Tuning a minibinder against a bacterial DUF6036 domain

The surface this binder covers on its target, a bacterial DUF6036 domain-containing protein, is an exposed strand with neighboring loops and bits of helix, where hydrophobic side chains lie among acidic and basic ones. The 64-residue minibinder pairs its first strand with that target strand and lays a helix alongside. All structures and outcomes here are computed, so they predict binding without measuring it.

Target sequence: MDIESLLKSLNANKVVYVIIGAMAFPYYGYSRSTLDIDIFIKPTEDNAGRTLAALKKFGYDTADISINDLLTKKILIRQYSVETDIHPFVAGVTFAEVWKTKKKGDFESVPVYFPSLKALIKMKRAAGRPKDKEDLKYLRKLK

Starting binder: MYIIMIDNEPTSDQMDEINRLARKIVESDPEERQRYIEALRAFGKRQGLDLEIFPKPDPGDPNQ

The two are predicted to dock like this:
């Protein structure tokens, strides 16, 4: 199982999502190691259903995940090689705001969307950790 | 494989601890794994997080 195959499954199932967190940093020329992918999904029943289908086709056991869970809960999937976090909400922003200003990019030749720099800064500011403050110093320089 | 569901917005510090314990669950042998699962549940309770943990056996995982 790998991140490229997960993203291909999300795209094939027409999931509306944006890649957030540390995986968005290389798009802006800021590199940090990361073990996980953070996926911000549009919080609608139709999109939650598409997300479930994509996770199942990728190979996750989704029997305990309902549509309502995908609308109301952060879903953290933990295994040896890939950590996948599904977010129907994110502190500091709304999905609509992030979607409206999204930037088109690629992850290993898979077409994806990333947040605008402004949205990324808002998310990091809301998080408030020391490593988020270091990320903020770099991101603010990219204006 | 484990699935963790959280119905609140964890603070960044709470998320760091959740991830630390979740990695311990994945990395540990079965006896230590149960200790970390209980620690994660206790952490959620202390923090007011509504945390659910679902084990999903992977046939290729020797440490299930």
């Amino acid at each position: 199982m790998d991140i490229e195959s997960l993203l291909k499954s999300l795209n094939a199932n027409k999931v509306v999502y944006v890649i957030i967190g540390a995986m968005a940093f290389p798009y802006y020329g800021y590199s940090r190691s990361t073990l996980d992918i953070d996926i911000f999904i549009k919080p609608t029943e139709d999109n939650a259903g598409r997300t479930l289908a994509a996770l199942k086709k990728f190979g996750y056991d989704t029997a305990d995940i309902s549509i309502n869970d995908l609308l109301t809960k952060k879903i953290l999937i933990r295994q040896y090689s890939v950590e996948t976090d599904i977010h129907p909400f994110v502190a500091g922003v709304t999905f609509a705001e992030v979607w409206k200003t999204k930037k088109k990019g690629d992850f290993e030749s898979v077409p994806v969307y990333f947040p605008s720099l402004k949205a990324l800064i808002k998310m990091k500011r809301a998080a408030g950790r020391p490593k988020d403050k270091e990320d903020l110093k770099y991101l603010r320089k990219l204006k | 494989m484990y699935i963790i569901m959280i119905d609140n917005e964890p603070t960044s510090d709470q998320m760091d601890e959740i991830n630390r314990l979740a990695r311990k669950i994945v990395e540990s042998d079965p006896e230590e794994r149960q200790r970390y699962i209980e620690a994660l549940r206790a952490f959620g309770k202390r923090q007011g997080l509504d945390l659910e943990i679902f084990p999903k056996p992977d046939p290729g995982d020797p440490n299930q």

Each step changes the binder and is compared with the best design so far. Substitutions carry forward only where I say so.

The first step combines I4K and V26A. Ile4, in the binder's first strand, rests on target Leu76 and shares a backbone hydrogen bond with it, while Val26 in the helix touches target Arg78. The pair is predicted to be deleterious. The binder shifts, Ala26 makes no lasting contact, and Lys4 leaves Leu76 for a salt bridge with target Asp69. The strand may slip to accommodate the charge, though either substitution could contribute.

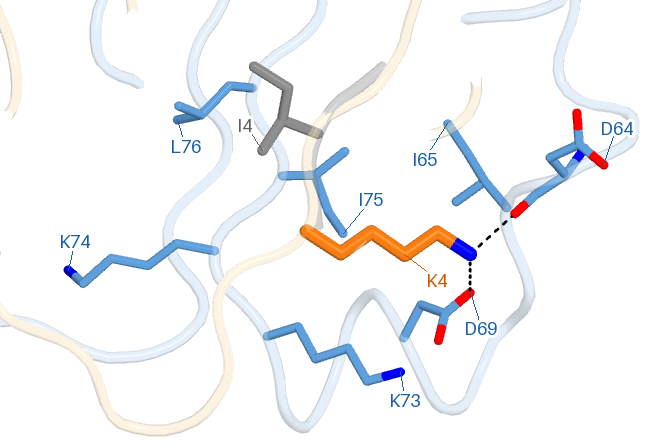
I4K with target Asp69, Lys73 and Leu76, showing the old side chain in gray, the new one in orange and target residues in blue. Dashes in these pictures mark polar contacts in a single prediction; the text counts only contacts that most of the models share.

Next come D7L and E52R. The binder's loop residue Asp7 touches target Lys73, and Glu52 on its second strand forms a salt bridge with the same lysine. The calculation disfavors the change. Leu7 still touches Lys73, but Arg52 loses hold of the target. Removing acids and adding a base beside a lysine is the likely problem.

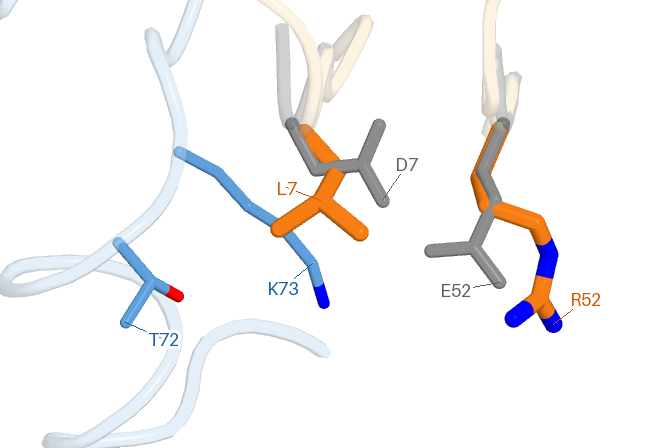
D7L and E52R with target Thr72 and Lys73.

I4E changes only the isoleucine that lies against target Leu76. The result is a large predicted loss. Glu4 keeps both the backbone bond and the packing, so the contacts alone do not explain it. Probably a charge, of either sign, is a poor replacement for a branched hydrophobic side chain that covers a leucine and suits a strand.

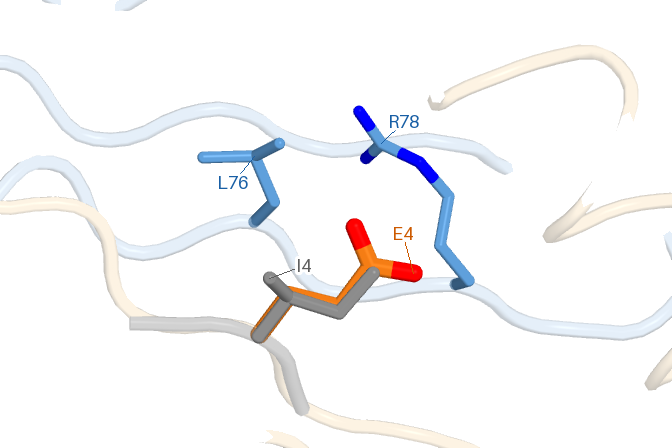
I4E with target Leu76 and Arg78.

R23V replaces a helix arginine that leans on target Glu83 and forms a salt bridge with it. This is predicted to be deleterious. Val23 hardly reaches Glu83, and presumably the loss reflects having no polar group to offer the carboxylate.

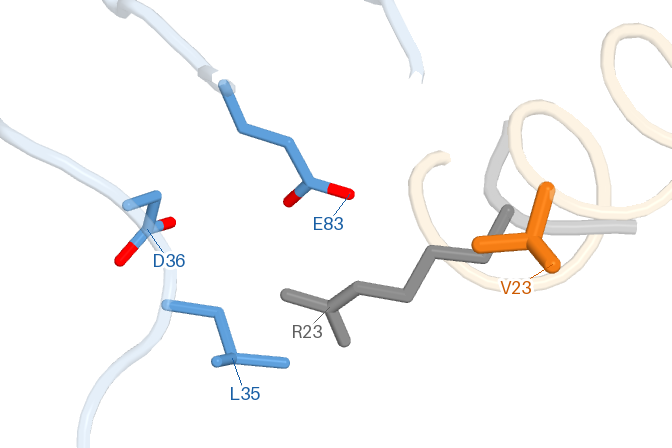
R23V with target Asp36 and Glu83.

The following step pairs M15F with D61S. Met15 in the helix touches target Leu76, and the binder's own Asp61 sits in a loop without consistent contact. Together they are predicted to be neutral. Phe15 still meets Leu76 and Ser61 stays clear of the target, so one hydrophobic group seems to stand in for another.

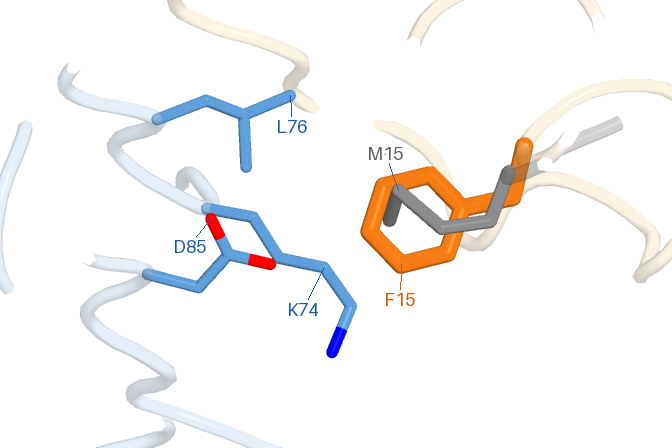
M15F with target Lys74, Leu76 and Asp85.

M5K alters a first-strand methionine lying among target Ile65, Asp69, Lys73 and Ile75. It is predicted to be beneficial, and this becomes the best design so far. Lys5 gives up Ile65 but keeps the other neighbors, adding a salt bridge to Asp69 and a hydrogen bond to the backbone of target Asp64. Lysine probably fits because its hydrocarbon stem packs much like methionine while its tip satisfies polar groups.

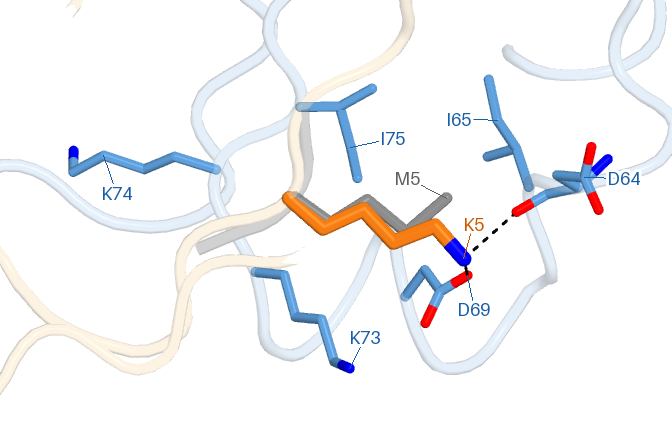
M5K with target Asp64, Ile65, Asp69, Lys73 and Ile75.

With Lys5 in place, the next step is D7H with P57V. Binder Asp7 now has a salt bridge to target Lys73, and loop residue Pro57 only grazes target Asp61. The prediction is essentially unchanged. His7 touches Lys73 without the bridge, and Val57 makes no regular contact, suggesting that this particular charge pair is dispensable.

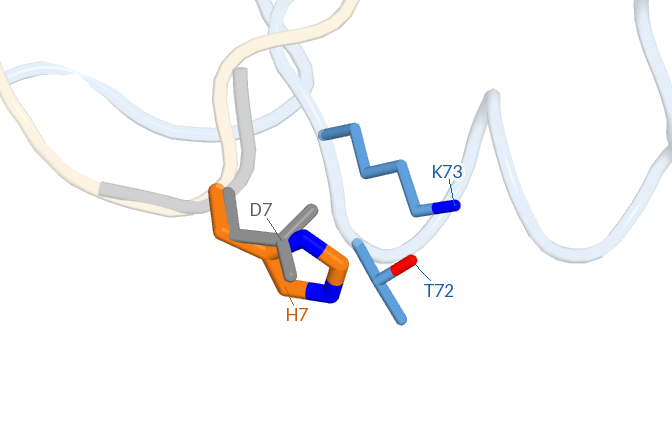
D7H with target Thr72 and Lys73.

Y2L and S12D follow. Tyr2 holds target Arg78 through a backbone hydrogen bond, and Ser12, early in the helix, touches target Arg129. The calculation favors the pair, and both carry forward. Leu2 preserves the backbone bond, while Asp12 forms a salt bridge with Arg129, despite also lying near target Asp132. That bridge is a plausible source of the gain, but neither substitution is tested alone.

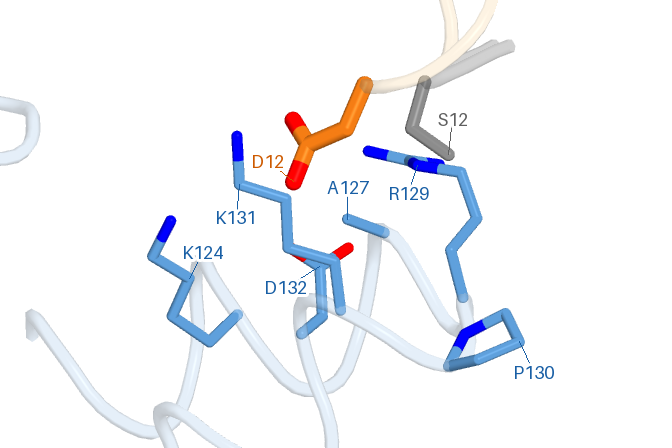
S12D with target Lys124, Arg129 and Asp132.

F54H changes a second-strand phenylalanine resting against target Asp64. The outcome is predicted to be neutral. His54 rests on the same residue, so a smaller, more polar ring apparently does the job equally well.

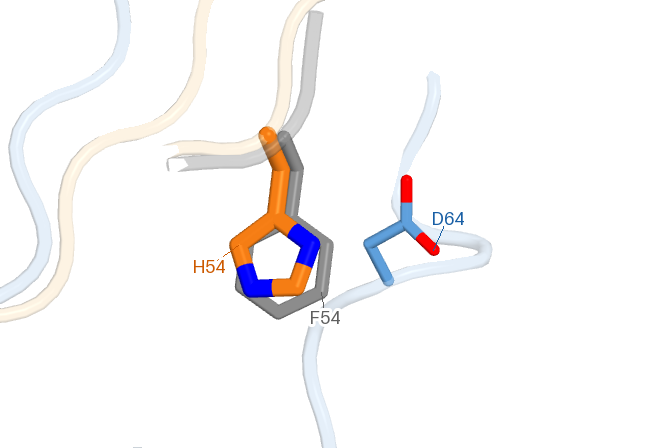
F54H with target Asp64.

Then M1K, E9S and P10W go in together. Met1 touches target Asp61 and Gln79. Glu9, in the loop after the first strand, forms a salt bridge with target Lys74 and a hydrogen bond to the backbone of Ala91, and binder Pro10 also touches Lys74. A large predicted loss follows. Ser9 and Trp10 both lose contact with the target. Lys1 bridges to target Asp61 and Asp64, but binder Lys56 loses its bridges to those acids. My inference is that the loop comes loose while the new lysine merely displaces an existing one.

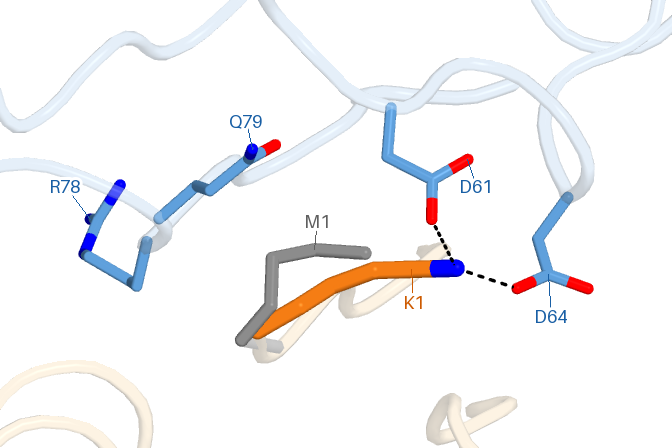
M1K with target Asp61, Asp64 and Gln79.

Another step combines L2W, N8V and E9W. Leu2 has its backbone bond to target Arg78, Asn8 brushes target Lys74 and Phe89, and Glu9 links target Lys74 and Ala91. The set is strongly disfavored by the calculation. Trp2 keeps the backbone bond, Val8 drifts clear, and Trp9 lies against target Lys74, Leu76 and His87. That packing seems a poor trade for the glutamate's polar bonds, although the other substitutions may share the cost.

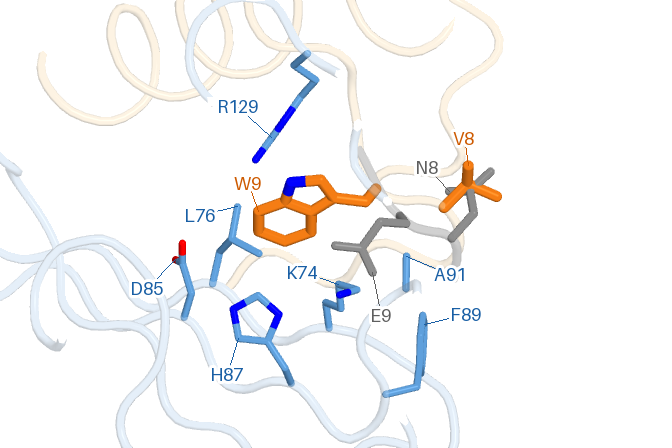
E9W and N8V with target Lys74, Leu76, His87 and Phe89.

R23H revisits the helix arginine, which now forms salt bridges with target Asp36 and Glu83. Neither a gain nor a loss is predicted. His23 touches and hydrogen bonds to Glu83, and binder Met15, Ala22 and Val26 pick up contacts. Set beside the valine result, this suggests that a polar bond to Glu83 matters more than a full positive charge.

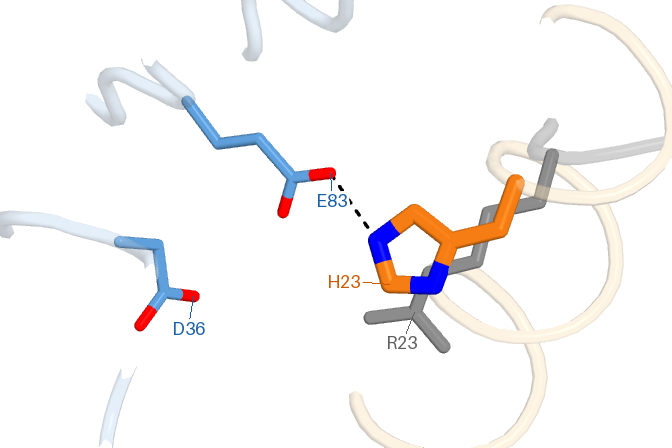
R23H with target Asp36 and Glu83.

E9L with R23K replaces both the glutamate bound to target Lys74 and Ala91 and the arginine bound to target Asp36 and Glu83. The combination gives a predicted loss. Leu9 settles against target Phe89 and Ala91 without polar bonds, and Lys23 has no stable partner. Either change could be responsible, and keeping a positive charge at position 23 evidently does not guarantee the contact.

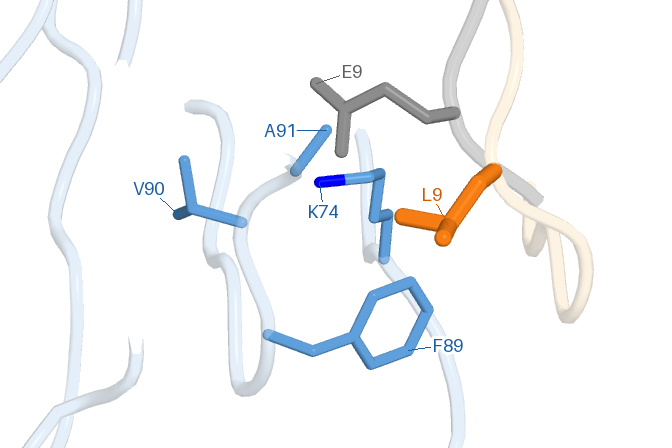
E9L with target Lys74, Phe89 and Ala91.

E9P tests that loop glutamate alone, with its links to target Lys74 and Ala91. It is predicted to be deleterious. Pro9 touches only target Phe89. With nothing else substituted, the loss points to the missing salt bridge and hydrogen bond, though proline may also constrain the loop.

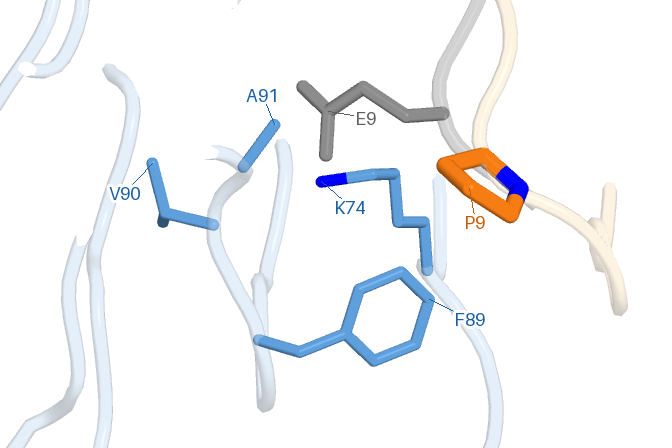
E9P with target Lys74, Phe89 and Ala91.

Next are M1Y, D12K and K56N. Met1 touches target Asp61 and Gln79, Asp12 pairs with target Arg129, and loop residue Lys56 bridges to target Asp61 and Asp64. Overall the step is predicted to be neutral. Tyr1 adds a hydrogen bond to Asp64, Lys12 touches Arg129 without a bridge, and Asn56 disengages. The tyrosine may offset the losses, or these bridges may count for little, which cautions against crediting Asp12 for the earlier gain.

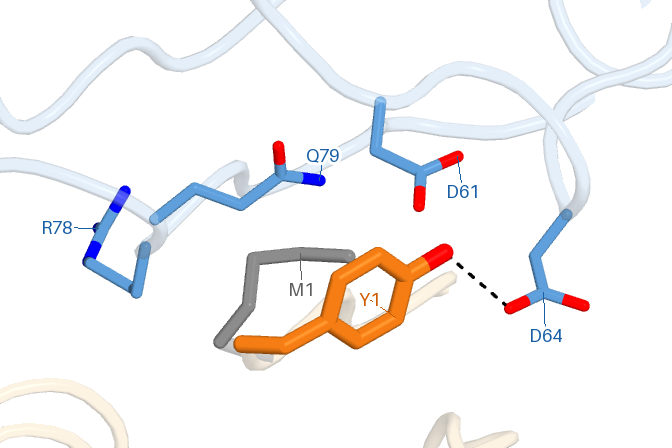
M1Y with target Asp61, Asp64 and Gln79.

E9K reverses the charge of the glutamate that holds target Lys74 and Ala91. The calculation returns a large predicted loss. Lys9 is left touching only target Phe89. It lacks the glutamate's bonds, as proline does, and repulsion from Lys74 probably explains why it fares worse.

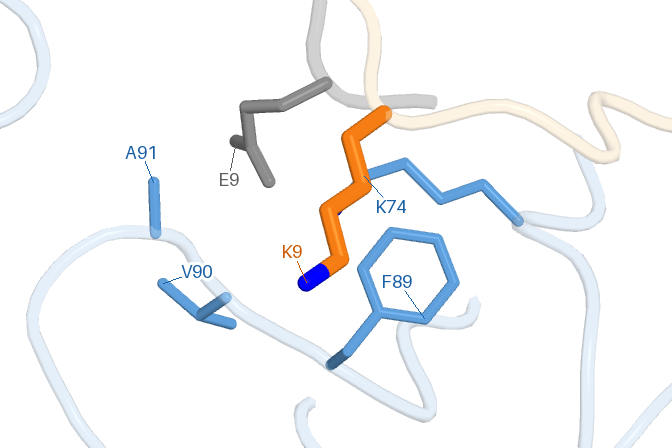
E9K with target Lys74, Phe89 and Ala91.

N8E, P57W and D58Q all fall in binder loops. Asn8 just skims target Lys74 and Phe89, and Pro57 and Asp58 have no consistent target contact. The set is predicted to be beneficial and is carried forward. Glu8 skims the same residues, while Trp57 and Gln58 stay off the target, so the contacts do not account for the gain.

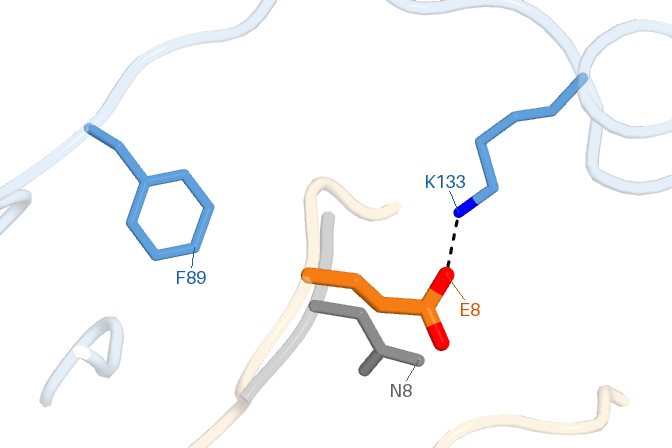
N8E with target Phe89 and Lys133.

L2R, E8F and F54Y are then applied to that design. Leu2 bonds through its backbone to target Arg78, Glu8 lightly touches target Lys74 and Phe89, and Phe54 rests on target Asp64. The combination is predicted to be strongly deleterious. Each new residue keeps its predecessor's contacts, but binder Ile6 leaves target Leu76 and binder Lys56 leaves target Asp61. An arginine beside Arg78 and one less acid near Lys74 could both hurt, but the effects cannot be separated.

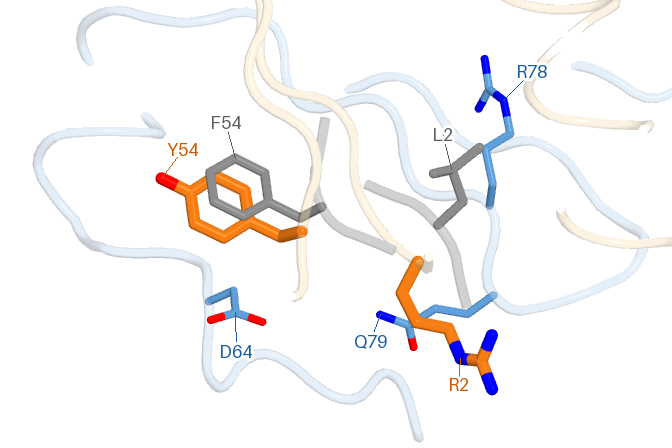
L2R and F54Y with target Asp64, Arg78 and Gln79.

The best design overall carries Y2L, M5K, N8E, S12D, P57W and D58Q. It shows a large predicted gain over the start, with a confidently modelled interface in which binder Asp12 now pairs with target Lys124.

Final binder: MLIIKIDEEPTDDQMDEINRLARKIVESDPEERQRYIEALRAFGKRQGLDLEIFPKWQPGDPNQ

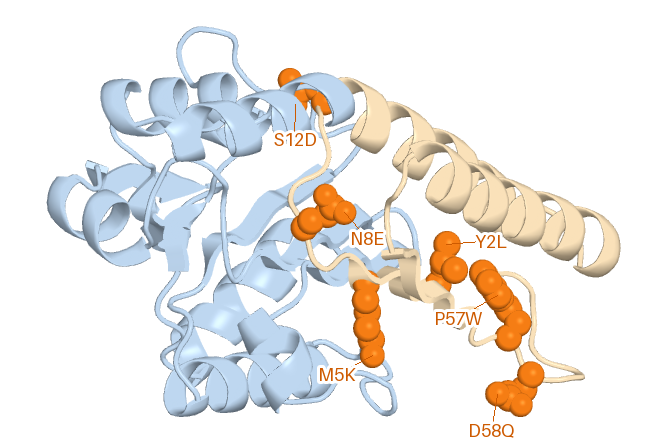
The final complex, with the target in pale blue, the binder in pale orange and side chains that differ from the start as orange spheres.

For this target, the predictions favor a strand whose positions 2, 4 and 6 pair with the backbone of target Arg78, Leu76 and Lys74. Binder position 4 does best with hydrophobic isoleucine over Leu76, and position 5 with a lysine reaching target Asp69. Position 9 wants glutamate for target Lys74 and the Ala91 backbone, and position 23 wants arginine or histidine for target Glu83. Acids at 12 and 52 complement nearby target bases, though their individual value is uncertain, and positions 15 and 54 tolerate similar side chains. The calculations argue against a charge at position 4, valine at 23, stripping the acids around target Lys73, and any of the tested replacements for Glu9, especially a reversal of its charge.